Q: A phenylalanine, with a methionine and a leucine nearby, marks a greasy patch on this target, an iron transporter from Fastidiosibacteraceae or one domain of it.

The target sequence is: MNIKTKQNYKILGFNDNCPRNYMQKLLSLGFIPGETFYIAKKALFGNPYHISIKNFSVSLRKSEILYMQVQAL

The starting nanobody is: QVQLVESGGGVVQPGRSLRLSCAASGFTFSLSVMGWYRQAPGKQRELVARINPLGGRTNYADSVKGRFTISRDNSKNTMYLQMNSLKPEDTAVYYCAALVQYGHGRFTWHWGQGTQVTVSS

Folding the sequences together gives this model.
């Protein structure tokens, strides 16, 4: 899946391969099913991605984003 | 099986304080996103405050920032909402909510029955 910058995504859930500890980490950072996040940009070498979710900014690697089931908006 | 029981609602005068509690059972409390929502007559249910699991972030509606504080005590499976400087516009039924896992990566929101908070002279 190609992740696009300057794009809003809705979180639908987590993929089956998402380890439980990563799922809990993402939840604790605010990546909650039903919420929307915005991918503002990615770093020069393609990682990490800079994400806005609610009033917080977070950096995630592509592999961490790919643990989530998302829908482009 | 999942139970969320709110308490601490009541009738108070403007400027006073209330503390709401939500006793939870039937799921792993410490790993769940918890929140308080409210619904005033004739309005849609709105988020008041949310607290993420494992010492995660809190979020507040702009209308309550600086006045309300959400917290949780994982040893007691209880979430709290401290409501200070109450205003008439805070009058609503307040609902405890929990994001409960029912499968790997699959979640649903569970709601309590609500507790009435009325702020009037």
């Amino acid at each position: 899946m190609n992740i696009k910058t300057k794009q809003n995504y809705k979180i639908l859930g987590f993929n089956d391969n998402c380890p439980r500890n990563y799922m809990q980490k993402l939840l604790s950072l605010g990546f909650i099913p039903g919420e929307t996040f915005y991918i503002a940009k990615k770093a020069l070498f393609g990682n990490p991605y800079h994400i806005s979710i609610k009033n917080f900014s977070v950096s995630l690697r592509k592999s961490e984003i790919l643990y989530m089931q998302v829908q482009a908006l | 099986q999942v139970q969320l029981v709110e308490s601490g609602g009541g009738v108070v005068q403007p400027g006073r304080s209330l503390r709401l509690s939500c006793a939870a059972s039937g799921f792993t409390f410490s790993l769940s996103v918890m929140g308080w929502y409210r619904q005033a007559p004739g309005k849609q249910r709105e988020l008041v405050a949310r607290i993420n699991p494992l010492g995660g972030r809190t979020n507040y509606a702009d209308s309550v920032k600086g006045r309300f504080t959400i917290s949780r005590d994982n040893s007691k499976n209880t979430m709290y909402l401290q409501m200070n400087s109450l205003k008439p516009e805070d009058t609503a039924v307040y609902y405890c909510a929990a994001l409960v896992q029912y499968g790997h990566g699959r979640f649903t929101w569970h709601w309590g029955q609500g507790t009435q908070v009325t702020v009037s002279s």

How do they meet?

A: The nanobody's CDR3 loop covers that patch, target Phe14, Met23 and Leu27, while CDR2 lies across target Ser28, Ile32 and Phe56. Numbering runs sequentially along each chain, not by an antibody scheme. Every structure and outcome here is a computer prediction, with nothing measured in a lab.

Q: What does the first round, Leu99Met + Phe107Tyr in CDR3, do?

A: Predicted binding is reduced. Binder Phe107 rests against target Phe14, Met23, Leu27 and Pro33, while Leu99 only grazes the target. A hydroxyl may sit poorly in that nonpolar patch, but the variant has no reliable pose to check.

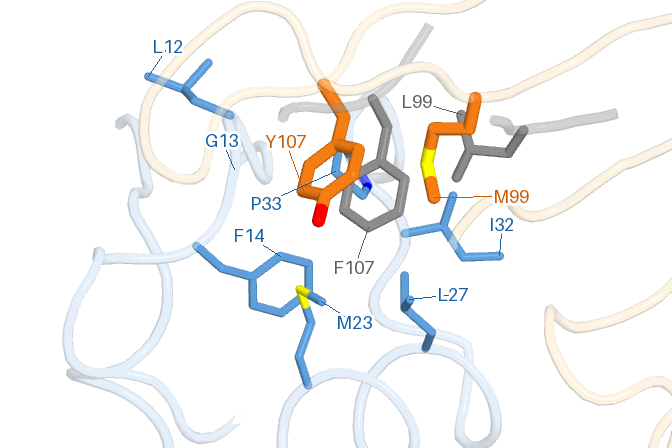
Leu99Met + Phe107Tyr near target Phe14, Leu27 and Ile32, with old side chains gray, new ones orange and target residues blue. Here and below, any dashes link polar atoms that lie close in one sampled model; the text counts only contacts that most of the models share.

Q: And Asn59Phe in CDR2 + Gln101Lys in CDR3?

A: The pair is predicted to be harmful. Binder Asn59 skims target Lys54 and Phe56, and binder Gln101 skims target Met23. The variant cannot be placed confidently, and such light contacts leave the loss unexplained.

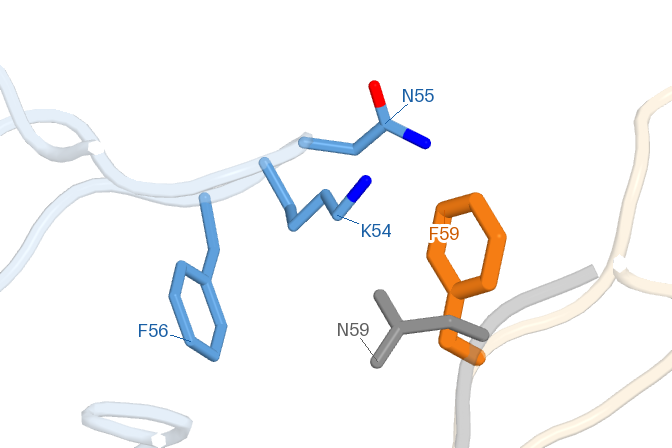
Asn59Phe beside target Lys54, Asn55 and Phe56.

Q: What about Asn52Asp + Arg57Asn, both in CDR2?

A: These reduce predicted binding and leave the pose uncertain. Binder Asn52 hydrogen-bonds to the backbone of target Ser28, and binder Arg57 leans on target Phe56. Aspartate lacks the amide's donor group and asparagine lacks arginine's reach, so either could be responsible.

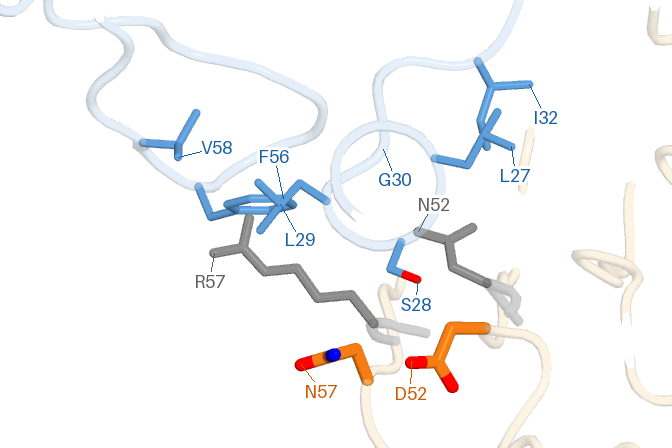
Asn52Asp + Arg57Asn near target Ser28 and Phe56.

Q: How does Gly105Pro fare alone?

A: It is predicted to be harmful. This CDR3 glycine brushes target Gly13, Phe14 and Met23, and the variant has no dependable pose. Proline restricts the backbone, perhaps awkwardly in this version of the nanobody.

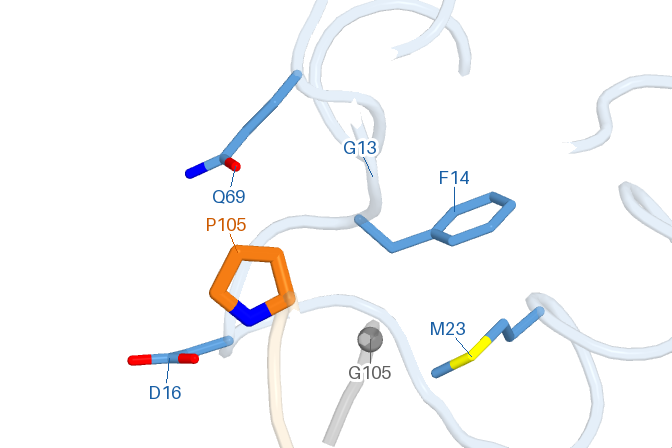
Gly105Pro near target Phe14, Asp16 and Met23.

Q: What happens with Pro53Trp in CDR2?

A: Predicted binding is essentially unchanged, so the start remains the running best. Proline touches target Leu27 and Ser28, whereas the larger tryptophan touches target Gln24 and Leu27. Contacts gained by binder Trp109 may offset those lost by binder Leu31 and Val33.

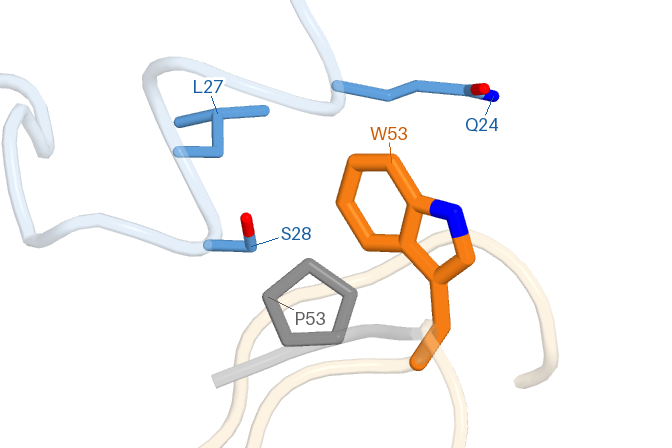
Pro53Trp beside target Gln24, Leu27 and Ser28.

Q: And Arg50Tyr in CDR2 + Arg106Gln in CDR3?

A: Predicted binding is reduced, with no trustworthy pose. Binder Arg50 lies against target Ile32 and forms a salt bridge with target Glu35, while binder Arg106 hardly reaches target Asp16. Tyrosine cannot keep that bridge, which is a plausible cause.

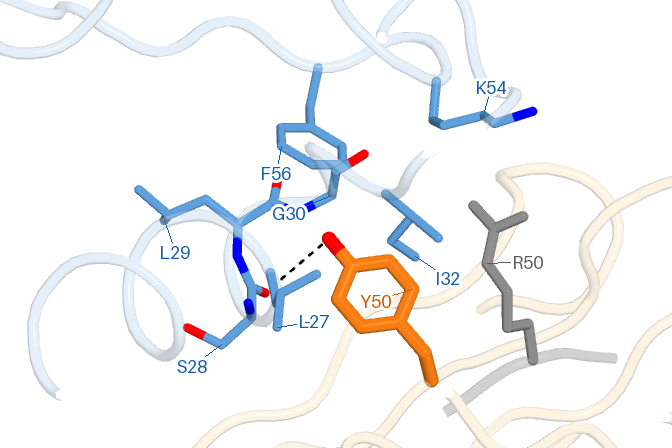
Arg50Tyr near target Ile32, Lys54 and Phe56.

Q: What does Phe107Val do by itself?

A: It is predicted to be helpful and enters the running best. The smaller side chain keeps target Phe14 and Pro33 but releases Met23 and Leu27. The pose shifts, bringing binder Val33, Leu99 and Gln101 against target Leu27, Ile32 and Met23, respectively. That repacking may outweigh the losses, which include binder His104's hydrogen bond to target Asp16.

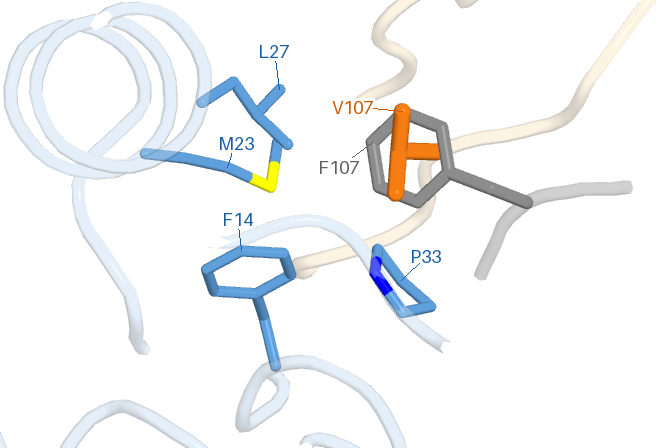
Phe107Val among target Phe14, Met23, Leu27 and Pro33.

Q: On that design, what about Leu31Ile in CDR1 + Arg57Tyr?

A: Predicted binding is greatly reduced. Binder Leu31 contacts target Gln24, and binder Arg57 contacts target Phe56. The altered branching or the stiff ring may fit badly, though no reliable pose shows which.

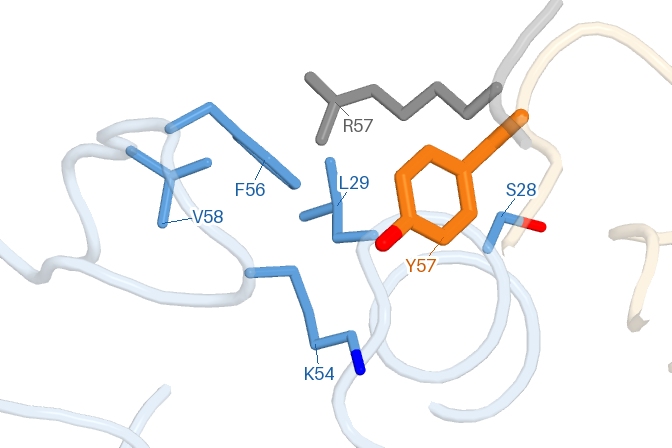
Arg57Tyr near target Leu29 and Phe56.

Q: And Asn59Thr + Gly105Pro + Val107Phe?

A: Together they are predicted to be very harmful. Of the three original residues, only Val107 has firm contacts, with target Phe14 and Pro33. The variant's placement is uncertain, so contacts do not explain the drop.

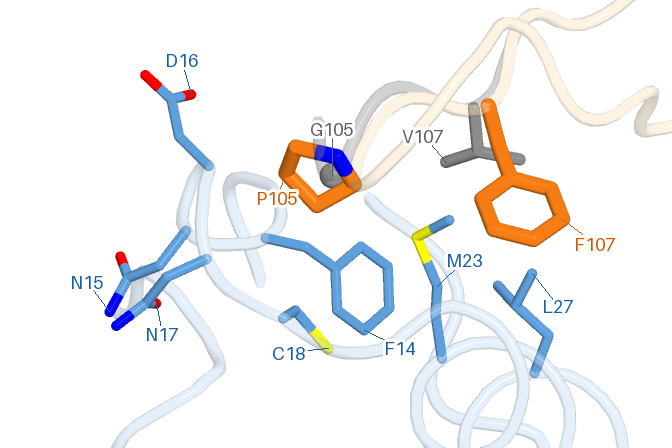
Gly105Pro + Val107Phe, overlaid on the earlier pose, near target Phe14, Asp16 and Met23.

Q: What comes of Gln101Glu + Gly103Ser in CDR3?

A: Predicted binding is sharply reduced, without a convincing pose. In the running best, Gln101 lies along target Met23, Gln24 and Leu27, and binder Gly103 grazes target Arg20. Burying a charge against that helix could be costly, as could losing glycine's flexibility.

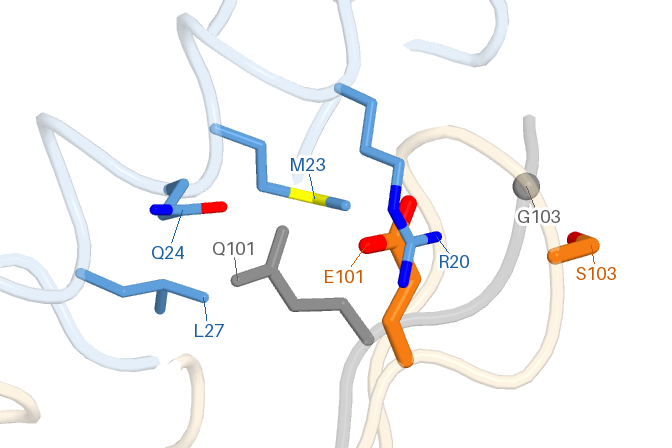
Gln101Glu + Gly103Ser, overlaid on the earlier pose, near target Arg20, Met23 and Gln24.

Q: How about Gln101Glu + Arg106Lys + Val107Phe?

A: This set is predicted to be harmful. Binder Glu101 trades packing for a salt bridge with target Arg20, binder Phe107 regains target Met23 and Leu27, and the new lysine makes no lasting contact. Binder Pro53 and Leu99 lose target Ser28 and Ile32, respectively, which may cost more than is gained.

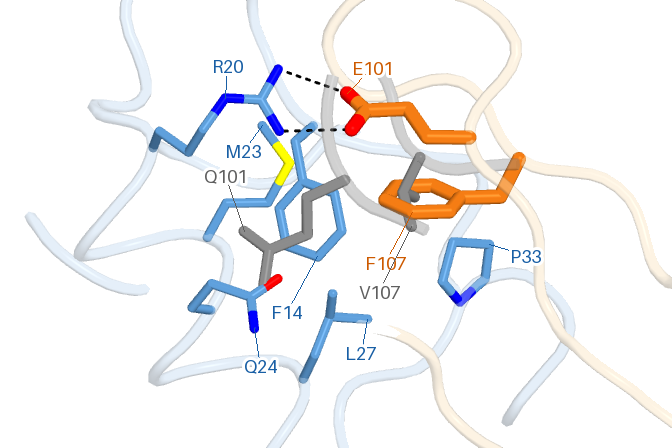
Gln101Glu + Val107Phe near target Phe14, Arg20 and Met23.

Q: And Asn52Tyr + Asn59Thr + Val107Phe?

A: Predicted binding is greatly improved, and all three substitutions join the running best. Where asparagine touches only target Ser28, tyrosine's broad ring also reaches target Gly30 and Phe56. Binder Thr59 hydrogen-bonds to target Asn55, and binder Phe107 refills the greasy patch. Those two also appear in an earlier harmful set, which points toward the tyrosine without isolating it.

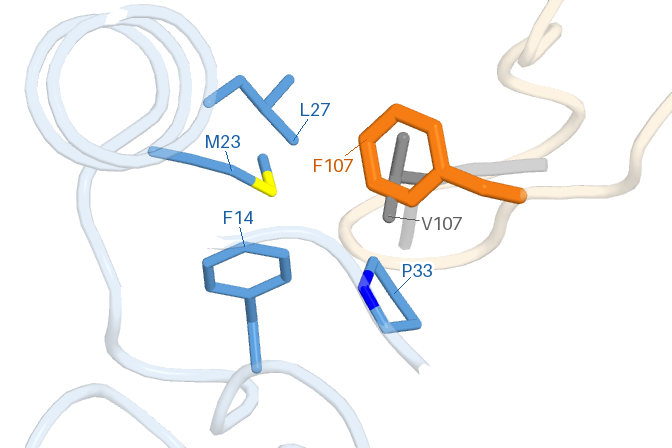
Val107Phe among target Phe14, Met23, Leu27 and Pro33.

Q: What does Gly55Leu in CDR2 + Gly105Pro do from there?

A: The pair is predicted to be helpful and is carried forward. Binder Leu55 reaches target Ser28, where glycine has no steady contact, and binder Pro105 settles against target Phe14, Asn15 and Asp16. Binder Arg57 also gains a hydrogen bond to the backbone of target Leu29. Since this proline appears in two harmful rounds, its effect probably depends on its surroundings, or the leucine compensates for it.

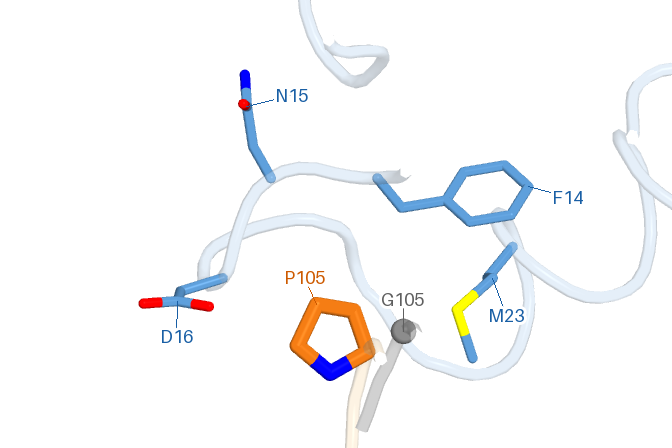
Gly105Pro beside target Phe14, Asn15 and Asp16.

Q: What about Arg57Asn + Leu99Phe + Pro105Thr?

A: Predicted binding is much reduced. Binder Asn57 keeps target Phe56 but loses Leu29, binder Thr105 keeps only target Phe14, and hydrogen bonds to target Asn55 disappear. The wider reach of binder Phe99, across target Leu27, Ile32 and Pro33, apparently cannot compensate.

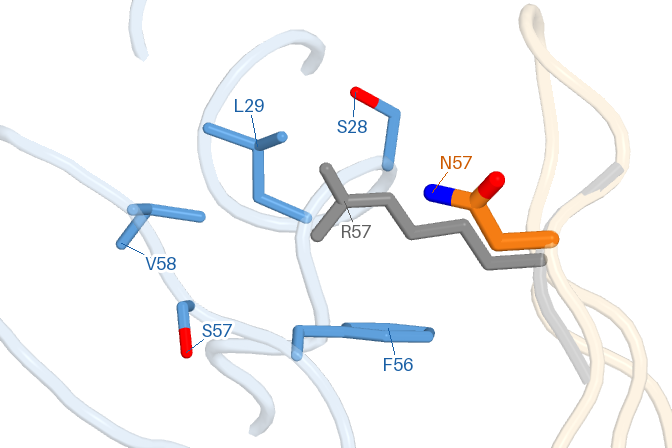
Arg57Asn near target Leu29 and Phe56.

Q: And Arg50Lys + Tyr52Asn + Leu55Thr?

A: These are predicted to be very harmful, and no clear pose emerges. All three shrink CDR2 side chains, plausibly weakening the salt bridge to target Glu35 and the cover over target Ser28, Gly30 and Phe56.

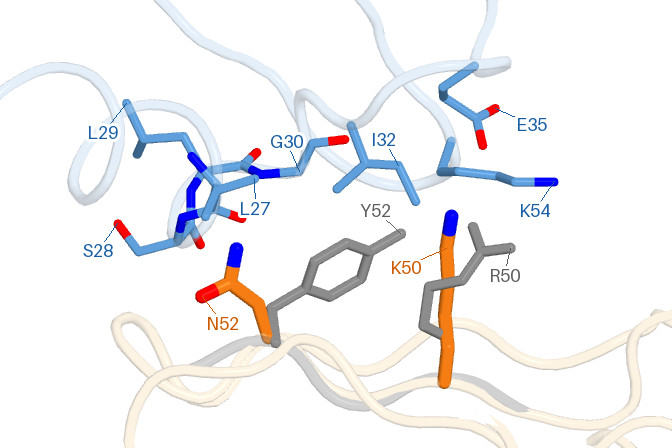
Arg50Lys + Tyr52Asn, overlaid on the earlier pose, near target Ser28, Ile32 and Glu35.

Q: How does Leu31Asp + His104Tyr, in CDR1 and CDR3, fare?

A: It strongly reduces predicted binding. Binder Asp31 keeps a backbone hydrogen bond to target Gln24 but loses leucine's packing. Binder Tyr104 bonds to the target backbone at Cys18 and Arg20, where histidine uses Asp16 and Cys18. Either change might unsettle the fit, as CDR2 also loses contacts with target Leu29 and Asn55.

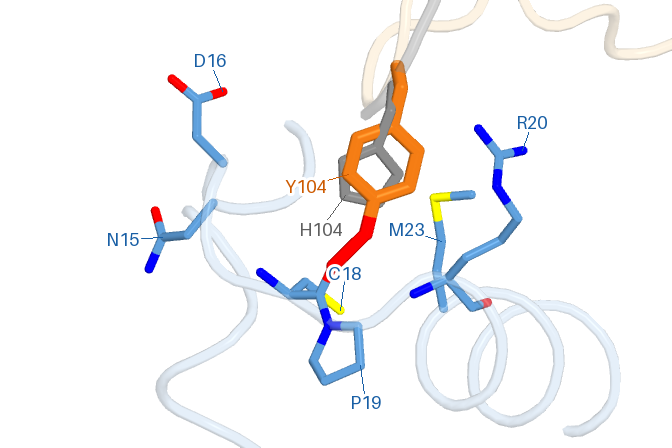
His104Tyr near target Asp16, Cys18 and Arg20.

Q: What about Leu31Asn + Arg57Phe?

A: Predicted binding is again greatly reduced. Binder Asn31 touches target Gln24 without the backbone hydrogen bond. Binder Phe57 keeps target Phe56, but its ring cannot donate arginine's hydrogen bond to target Leu29. Bonds to target Asn55 vanish too, suggesting a loosened polar network.

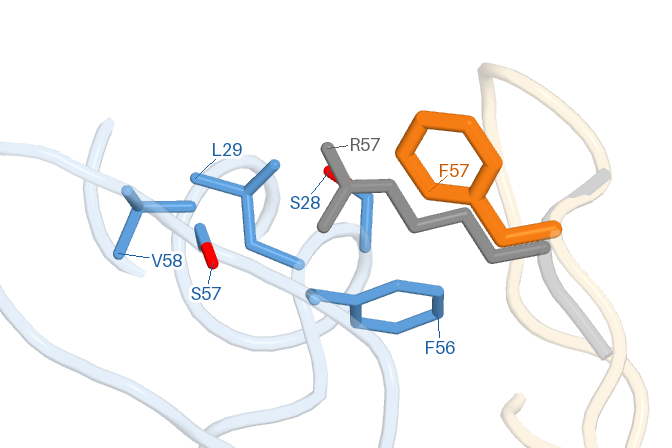
Arg57Phe near target Leu29 and Phe56.

Q: And Arg57His + Phe107Val?

A: This pair is predicted to be very harmful. Binder His57 loses target Leu29, and binder Val107 touches target Leu27 and Pro33 while giving up Phe14 and Met23. Valine is helpful in an earlier round, so the histidine or the changed surroundings may be responsible.

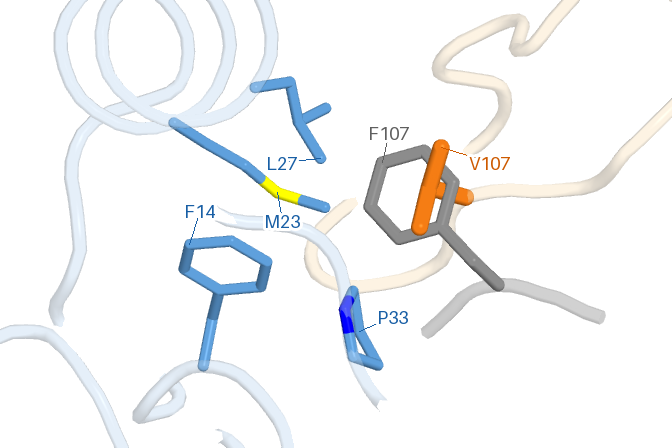
Phe107Val among target Phe14, Met23, Leu27 and Pro33.

Q: What does Pro105Ala + Phe107Trp do?

A: Predicted binding is reduced. Tryptophan keeps phenylalanine's contacts and adds target Pro33, but alanine gives up proline's packing and only brushes target Phe14. Binder Arg57 also loses target Leu29, so the smaller residue or the bulkier ring may disturb the wider fit.

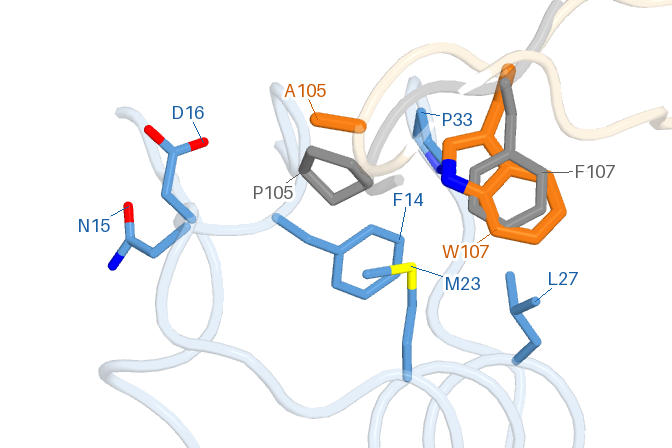
Pro105Ala + Phe107Trp near target Phe14, Asp16 and Pro33.

Q: Which design comes out best overall?

A: It is the start with Asn52Tyr + Gly55Leu + Asn59Thr + Gly105Pro, and its predicted binding is greatly improved, with a confidently modelled interface.

Its sequence is: QVQLVESGGGVVQPGRSLRLSCAASGFTFSLSVMGWYRQAPGKQRELVARIYPLLGRTTYADSVKGRFTISRDNSKNTMYLQMNSLKPEDTAVYYCAALVQYGHPRFTWHWGQGTQVTVSS

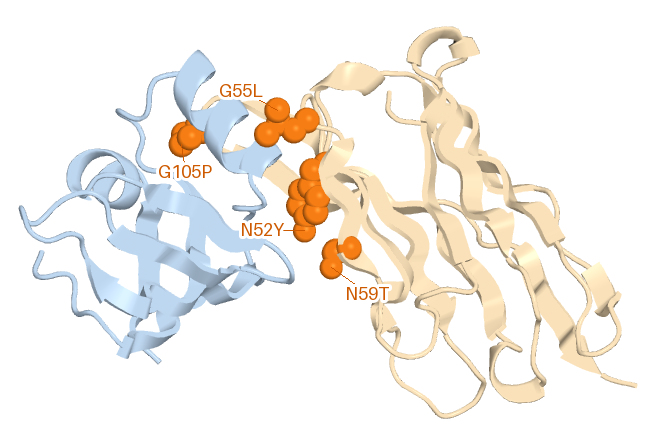
The whole final complex, with the target pale blue, the binder pale orange and side chains that differ from the start as orange spheres.

Q: So what does this target want from a binder?

A: The predictions favor a well-filled CDR2: an aromatic ring at 52 spanning target Ser28, Gly30 and Phe56, a leucine at 55 against target Ser28, and a small hydroxyl side chain at 59 for target Asn55. They also favor long arginines at 50 and 57, reaching target Glu35 and the backbone of target Leu29.

Elsewhere on the binder, they favor leucine at 31 against target Gln24, histidine at 104 bonding to the target's loop backbone, and a nonpolar residue at 107 over the greasy patch. The preferred size at 107 and the value of proline at 105 appear to depend on the rest of the interface.

The predictions disfavor sets that replace Arg50 or Arg57, or that put acidic residues at binder positions 31, 52 or 101. Most of these substitutions come in combinations, so their individual effects remain inferences.